# Fitting a minibinder to a Deinococcus macro domain

The binder covers an exposed strand edge and the neighbouring helices of a macro domain-containing protein from Deinococcus. All structures and binding effects here are predictions, not experimental findings.

Target: MGGTPTGSAVITPAFELSSQGVEHIIHAVGPIWRGGESGEAELLAGAYRASLQLATRASCASVSFPAISTGVYGYPLGPACEVALKTIAAYLDEVPELEVRLVLYDRGSFNTAQRLREQLGL

Starting binder: MRYEISKKDDKFILIEKDGDKRKKSIFDSYDEVSEYIDKNSGEVEKLEEVFSKNSDIIGIGEAK

Structure prediction before any mutation:
């Protein structure tokens, strides 16, 4: 997916993953963390929103995300979770029929996200 | 073992599923849910935050 801008996404068929019940794959492009003053939050929100819009246009009933940009790209987990939570919640106000899942790979990350969700009223 | 966390009426509801058995627990805060899971579950393999307007479920986990 060369040429896909940061803060954006593209969608493809699931190909090999169709046998596992996955209908589409969304290739989101999140920012590389550079300290938080280079528009990273807006770009990260853009990646989530673009992905959610693609899932909706493809008539998906549900979509799952990792914590975009928190791996090698270096985005700190707390701030990244806050962007994800706010973006997803705002989107679901407009598209309430969509189910969204945020997949986390350890208890610490999951607890961080749950505590932020409680703090934000989401 | 699999568990589901729901939030309703300012309470956190934990459903634990172990084969055909289900156990329901109710807590006043997420910290209490987390503490309970730490004491009663093995390593957790998969953790999902769930966002749905059609369900009270807010989290799903699976433990060995």
């Amino acid at each position: 997916m060369g040429g896909t801008p940061t803060g954006s996404a593209v969608i493809t068929p699931a190909f090999e993953l169709s046998s596992q019940g996955v209908e589409h794959i969304i290739h989101a492009v999140g920012p590389i963390w550079r300290g938080g003053e280079s528009g990273e939050a807006e770009l990260l929100a853009g990646a989530y929103r673009a992905s959610l819009q693609l899932a909706t246009r493809a008539s998906c009933a549900s979509v799952s995300f990792p914590a975009i940009s928190t791996g090698v790209y270096g985005y700190p987990l707390g701030p990244a979770c806050e962007v994800a939570l706010k973006t997803i919640a705002a989107y679901l106000d407009e598209v309430p029929e969509l189910e969204v899942r945020l997949v986390l790979y350890d208890r610490g990350s999951f607890n961080t996200a749950q505590r932020l969700r409680e703090q934000l009223g989401l | 073992m699999r568990y589901e966390i729901s939030k309703k009426d300012d309470k956190f509801i934990l459903i634990e599923k172990d084969g055909d058995k289900r156990k329901k627990s109710i807590f006043d805060s997420y910290d209490e849910v987390s503490e309970y899971i730490d004491k009663n579950s093995g390593e957790v393999e998969k953790l999902e935050e769930v966002f749905s307007k059609n369900s009270d479920i807010i989290g799903i986990g699976e433990a060995k």

The binder's fourth strand pairs with the target's Val100, Leu102 and Leu104, while its helix faces the target's Arg107 to Arg115. Each round alters the best binder so far, called the parent.

## Round 1

Isoleucine 37 to asparagine with isoleucine 60 to glutamate, versus the parent: a large predicted advantage to the parent. Binder Ile37 packs against target Arg107, and Ile60 grazes target Arg101. Making both polar may remove useful packing, but the variant has no reliable pose to inspect.

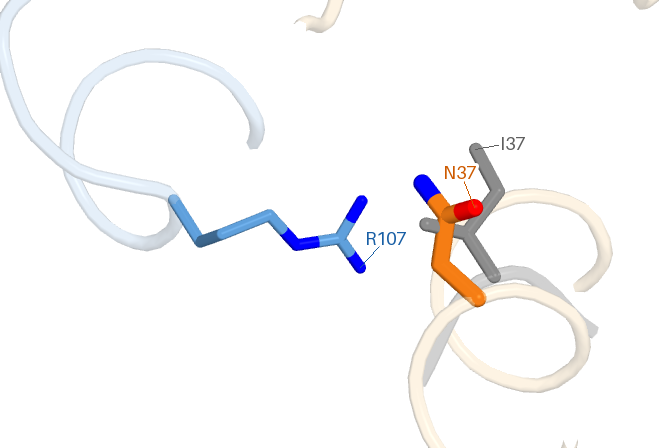
Isoleucine 37 to asparagine, overlaid on the parent's pose by target Arg107, with the old side chain gray, the new orange and the target blue. Dashes in these pictures mark polar contacts in a single prediction; a bond that most other predictions lack is treated as absent in the text.

## Round 2

With leucine 47 to alanine and glutamate 49 to valine, predicted binding rises sharply. Both strand positions keep their backbone pairing. Ala47 retains target Phe110 but releases Asp106 and Arg107. Val49 gives up hydrogen bonds to target Gln114 and a salt bridge to Arg117, yet still packs on Phe110 and Gln114.

Valine suits strands and probably avoids the cost of burying a charge, though the credit cannot be divided. This becomes the parent.

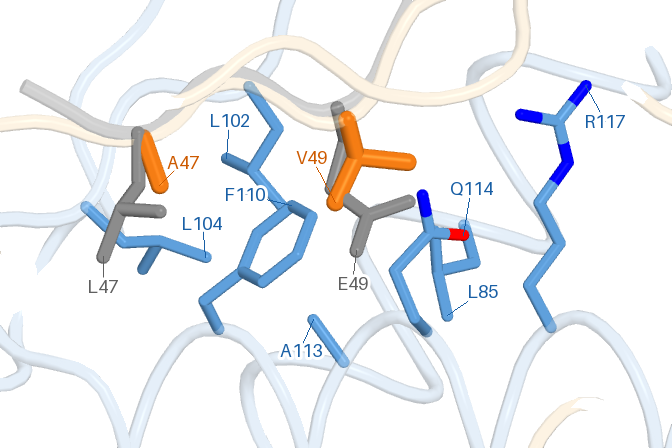
Glutamate 49 to valine and leucine 47 to alanine, with target Leu102, Leu104, Phe110 and Gln114.

## Round 3

Lysine 46 to arginine plus serine 52 to glutamine leaves predicted binding about the same. Either basic side chain lies against target Val103 and Tyr105, and either polar one hydrogen-bonds to target Glu99. The parent stays.

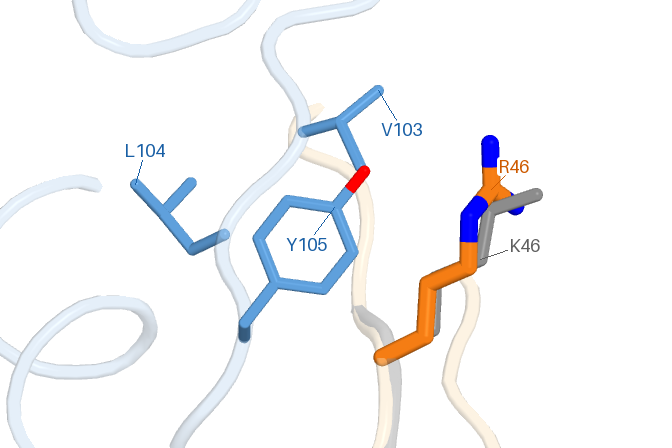
Lysine 46 to arginine beside target Val103, Leu104 and Tyr105.

## Round 4

For tyrosine 30 to leucine and serine 52 to glycine, the prediction is much weaker binding. Leu30 packs on target Gln114 and Glu118 but lacks tyrosine's hydrogen bond to Asn111. Gly52 loses target Glu99 and may loosen the loop. Either loss could matter.

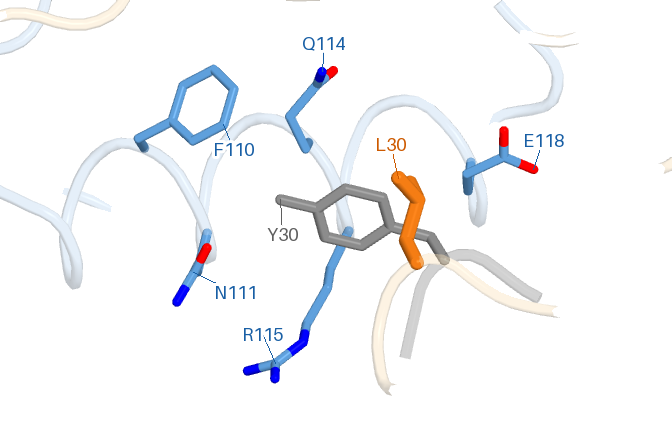
Tyrosine 30 to leucine near target Asn111, Gln114 and Glu118.

## Round 5

Serine 34 to tyrosine with glutamate 45 to arginine ties with the parent in the model. Binder position 34 trades hydrogen bonds to target Asn111 and Arg115 for packing on Arg107 and Asn111, perhaps an even exchange. Position 45 only brushes target Tyr105 with either charge. Neither is kept.

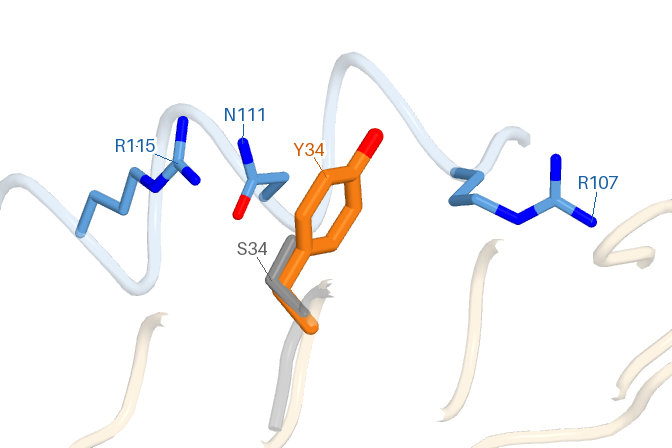
Serine 34 to tyrosine with target Arg107, Asn111 and Arg115.

## Round 6

With glutamate 48 to alanine and phenylalanine 51 to glutamate, modelled binding drops steeply. In the parent, Glu48 forms a salt bridge with target Arg101, and Phe51 sits among target Leu85, Ile88, Leu92 and Val100. The variant has no trustworthy pose, but removing an ion pair and putting charge into a greasy pocket are both plausible costs.

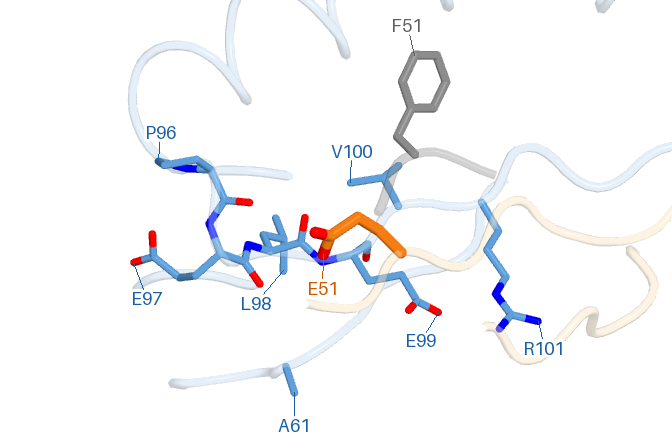
Phenylalanine 51 to glutamate, overlaid on the parent's pose, with target Glu99, Val100 and Arg101.

## Round 7

Valine 49 to leucine plus valine 50 to alanine makes the binder a weaker predicted partner. Leu49 keeps target Phe110 but exchanges Gln114 for Ala113, while Ala50 stops packing on target Arg101. Backbone bonds survive, so poorer side-chain fit or the loss of strand-favoring valines may be responsible.

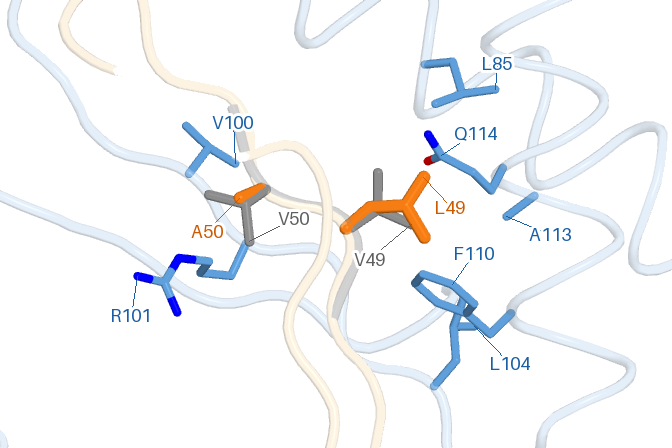
Valine 49 to leucine and valine 50 to alanine, with target Arg101, Phe110, Ala113 and Gln114.

## Round 8

The predicted call on isoleucine 5 to lysine and glycine 42 to asparagine is greatly reduced binding. The parent's Ile5 packs on target Phe110, and its Gly42 backbone hydrogen-bonds to target Arg107. Lysine may suit the aromatic ring poorly, or the loop may need glycine's flexibility; no dependable pose emerges to decide.

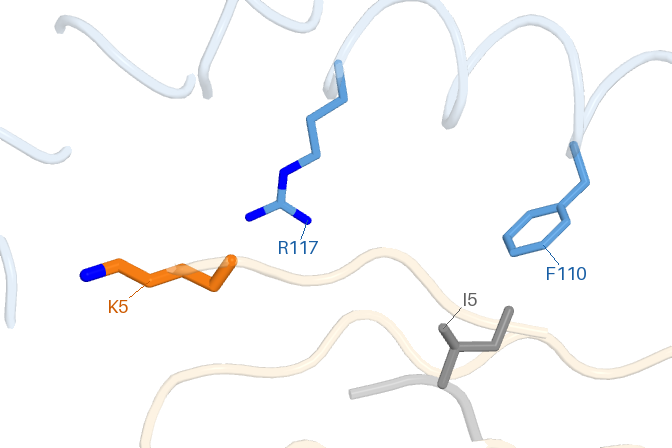
Isoleucine 5 to lysine, overlaid on the parent's pose, near target Phe110 and Arg117.

## Round 9

Isoleucine 37 to leucine with phenylalanine 51 to leucine, versus the parent: predicted advantage to the variant. Position 37 still only skims target Arg107, though leucine generally suits a helix better. Leu51 keeps target Leu85, Ile88 and the backbone bond to Val100, dropping its packing on Leu92, Val100 and Arg117. Binder Asn54 gains a hydrogen bond to target Pro96's backbone.

The smaller side chain may let the strand's end settle better. Both replacements carry forward.

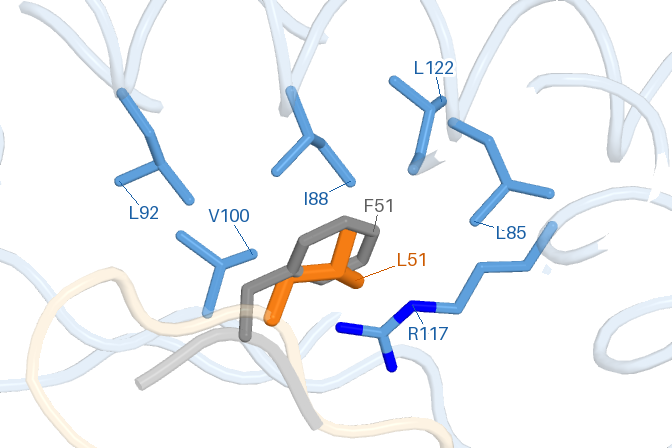
Phenylalanine 51 to leucine among target Leu85, Ile88, Leu92 and Val100.

## Round 10

With serine 25 to threonine and glutamate 35 to aspartate, predicted binding holds steady. These conservative replacements have no lasting target contact before or after, and the parent stays.

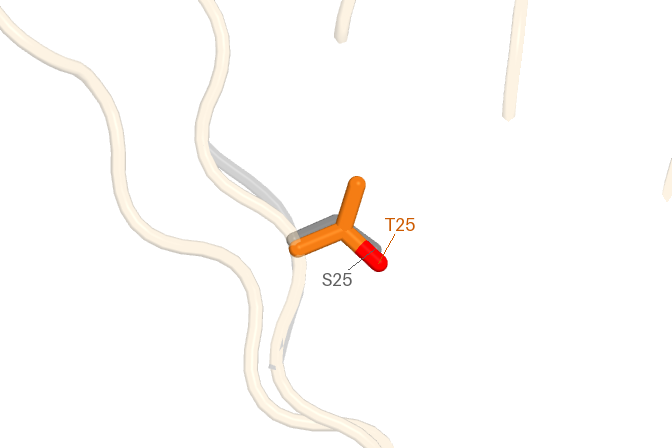
Serine 25 to threonine, with no target residue close enough to draw.

## Round 11

Leucine 37 to isoleucine plus valine 49 to alanine makes the binder bind worse, per the model. Ala49 keeps its backbone bond to target Leu102 but no longer packs on Phe110 or Gln114, suggesting it is too small. Ile37 grazes target Arg107 just as leucine does, but reverting it could also contribute.

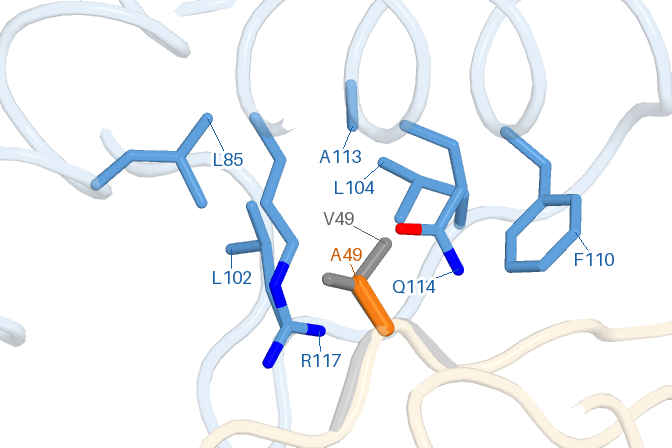
Valine 49 to alanine with target Leu102, Phe110 and Gln114.

## Round 12

Phenylalanine 12 to leucine, leucine 37 to threonine, leucine 51 to asparagine and lysine 53 to glutamate together bring a large predicted loss. No pose is credible. In the parent, Phe12 packs on target Glu118, Leu37 skims Arg107, Leu51 occupies the hydrophobic pocket, and Lys53 pairs with target Asp93. A polar pocket residue and a reversed charge are likely suspects, neither isolated.

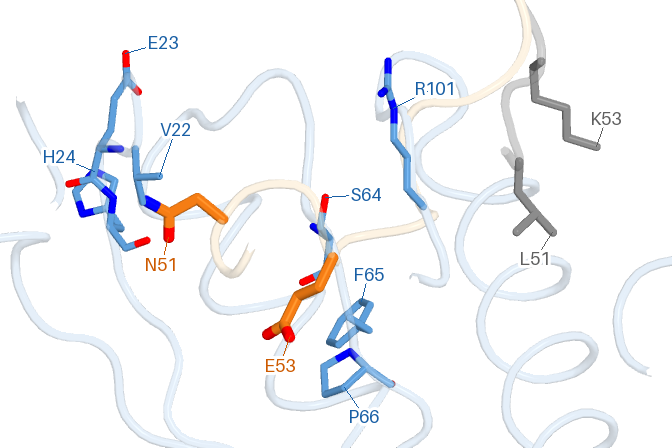
Leucine 51 to asparagine and lysine 53 to glutamate, overlaid on the parent's pose, with target His24, Phe65 and Arg101.

## Round 13

Aspartate 9 to asparagine, serine 41 to alanine, lysine 46 to arginine and glycine 61 to glutamine, versus the parent: the model favors the variant. Gln61 adds a hydrogen bond to target Arg107 and packing on Phe110, where glycine has no steady contact. Binder positions 41 and 38 lose their polar links to Arg107, while binder Leu37 now packs against it.

Asn9 stays clear of the target, and Arg46 keeps lysine's contacts. Gln61 is the likeliest contributor, but all four carry forward together.

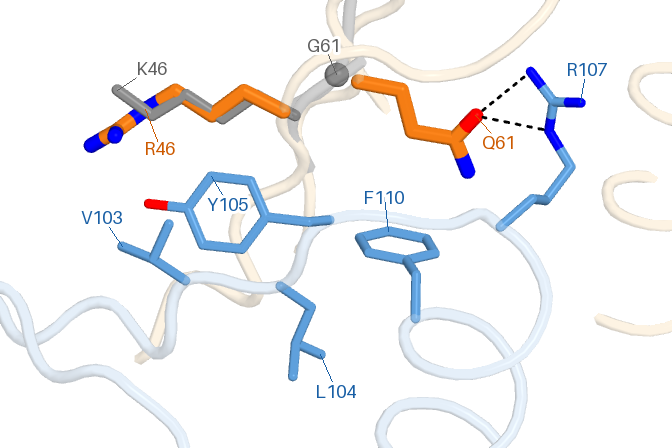
Lysine 46 to arginine and glycine 61 to glutamine, with target Val103, Tyr105, Arg107 and Phe110.

## Round 14

With serine 34 to tyrosine and alanine 47 to leucine, computed binding falls. Tyr34 again loses serine's hydrogen bonds. Leu47 touches more of the target, from Leu104 to Arg107, but binder Leu37, Val44 and Arg46 lose packing along that stretch. Since Tyr34 appears in round 5's tie, crowding by leucine is the more likely explanation.

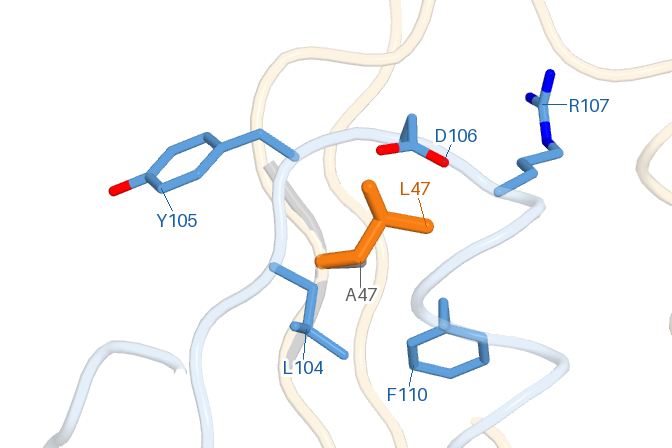
Alanine 47 to leucine against target Leu104 to Arg107 and Phe110.

## Round 15

Aspartate 38 to asparagine, alanine 41 to leucine, arginine 46 to lysine and serine 52 to leucine make predicted binding far worse. In the parent, positions 38 and 41 lightly touch target Arg107, Arg46 lies on Val103 and Tyr105, and Ser52 meets Glu99. Bulky leucines might disturb the loops, but without a reliable pose the cause stays open.

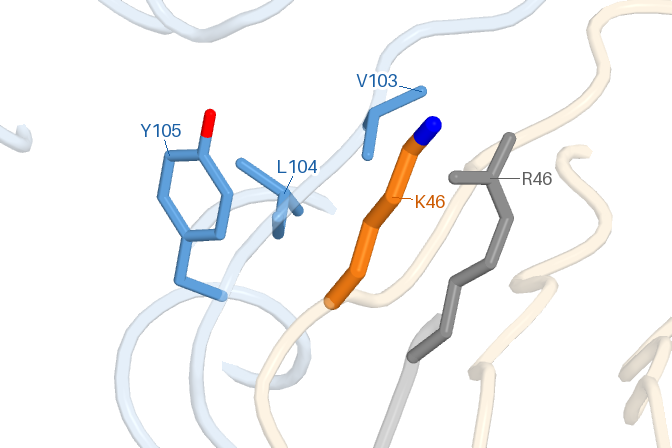
Arginine 46 to lysine beside target Val103, Leu104 and Tyr105.

## Round 16

For aspartate 31 to threonine, alanine 47 to glutamate, glutamate 48 to aspartate and serine 52 to asparagine, the prediction is a major reduction in binding. Thr31 loses the salt bridge to target Arg115. Glu47 hydrogen-bonds to the backbone of target Asp106 and Arg107, but brings charge against Phe110. Asp48 and Asn52 keep their target partners, Arg101 and Glu99, so suspicion falls mainly on positions 31 and 47.

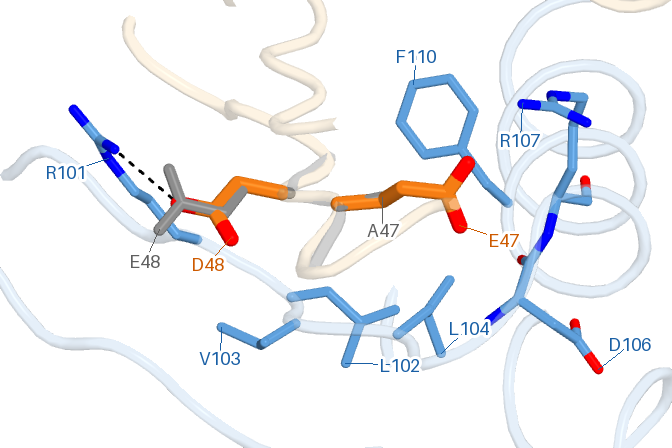
Alanine 47 to glutamate and glutamate 48 to aspartate, with target Arg101, Asp106, Arg107 and Phe110.

## The resulting design

The best design is round 13's, which also inherits the replacements from rounds 2 and 9. It is predicted to bind far better than the start, with a confidently modelled interface.

Final binder: MRYEISKKNDKFILIEKDGDKRKKSIFDSYDEVSEYLDKNAGEVERAEVVLSKNSDIIGIQEAK

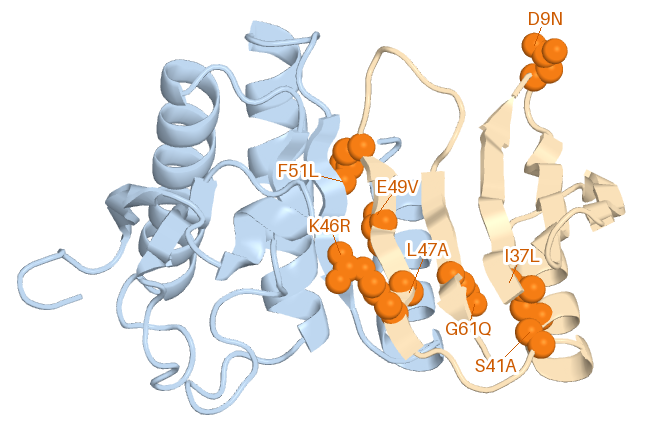
The final complex, target pale blue and binder pale orange, with side chains that differ from the start as orange spheres.

## What this target wants

The predictions favor a binder strand paired with target Val100, Leu102 and Leu104 and carrying compact nonpolar side chains: alanine at 47, valine at 49 and 50, and leucine at 51 against target Leu85 and Ile88. Binder Ile5, Tyr30 and Gln61 add packing around target Phe110, and Leu37 rests on target Arg107.

Around this core, the favored design keeps complementary charges: binder Asp31 to target Arg115, Glu48 to Arg101, Lys53 to Asp93 and Lys7 to Glu118. Binder Tyr30 and Ser34 hydrogen-bond to target Asn111, and position 52 tolerates serine or glutamine.

Because replacements come in groups, the warnings are inferences. The predictions favor avoiding charge at binder positions 47 and 49, polar residues at 51, extra bulk at 47, and anything larger or smaller than valine at 49.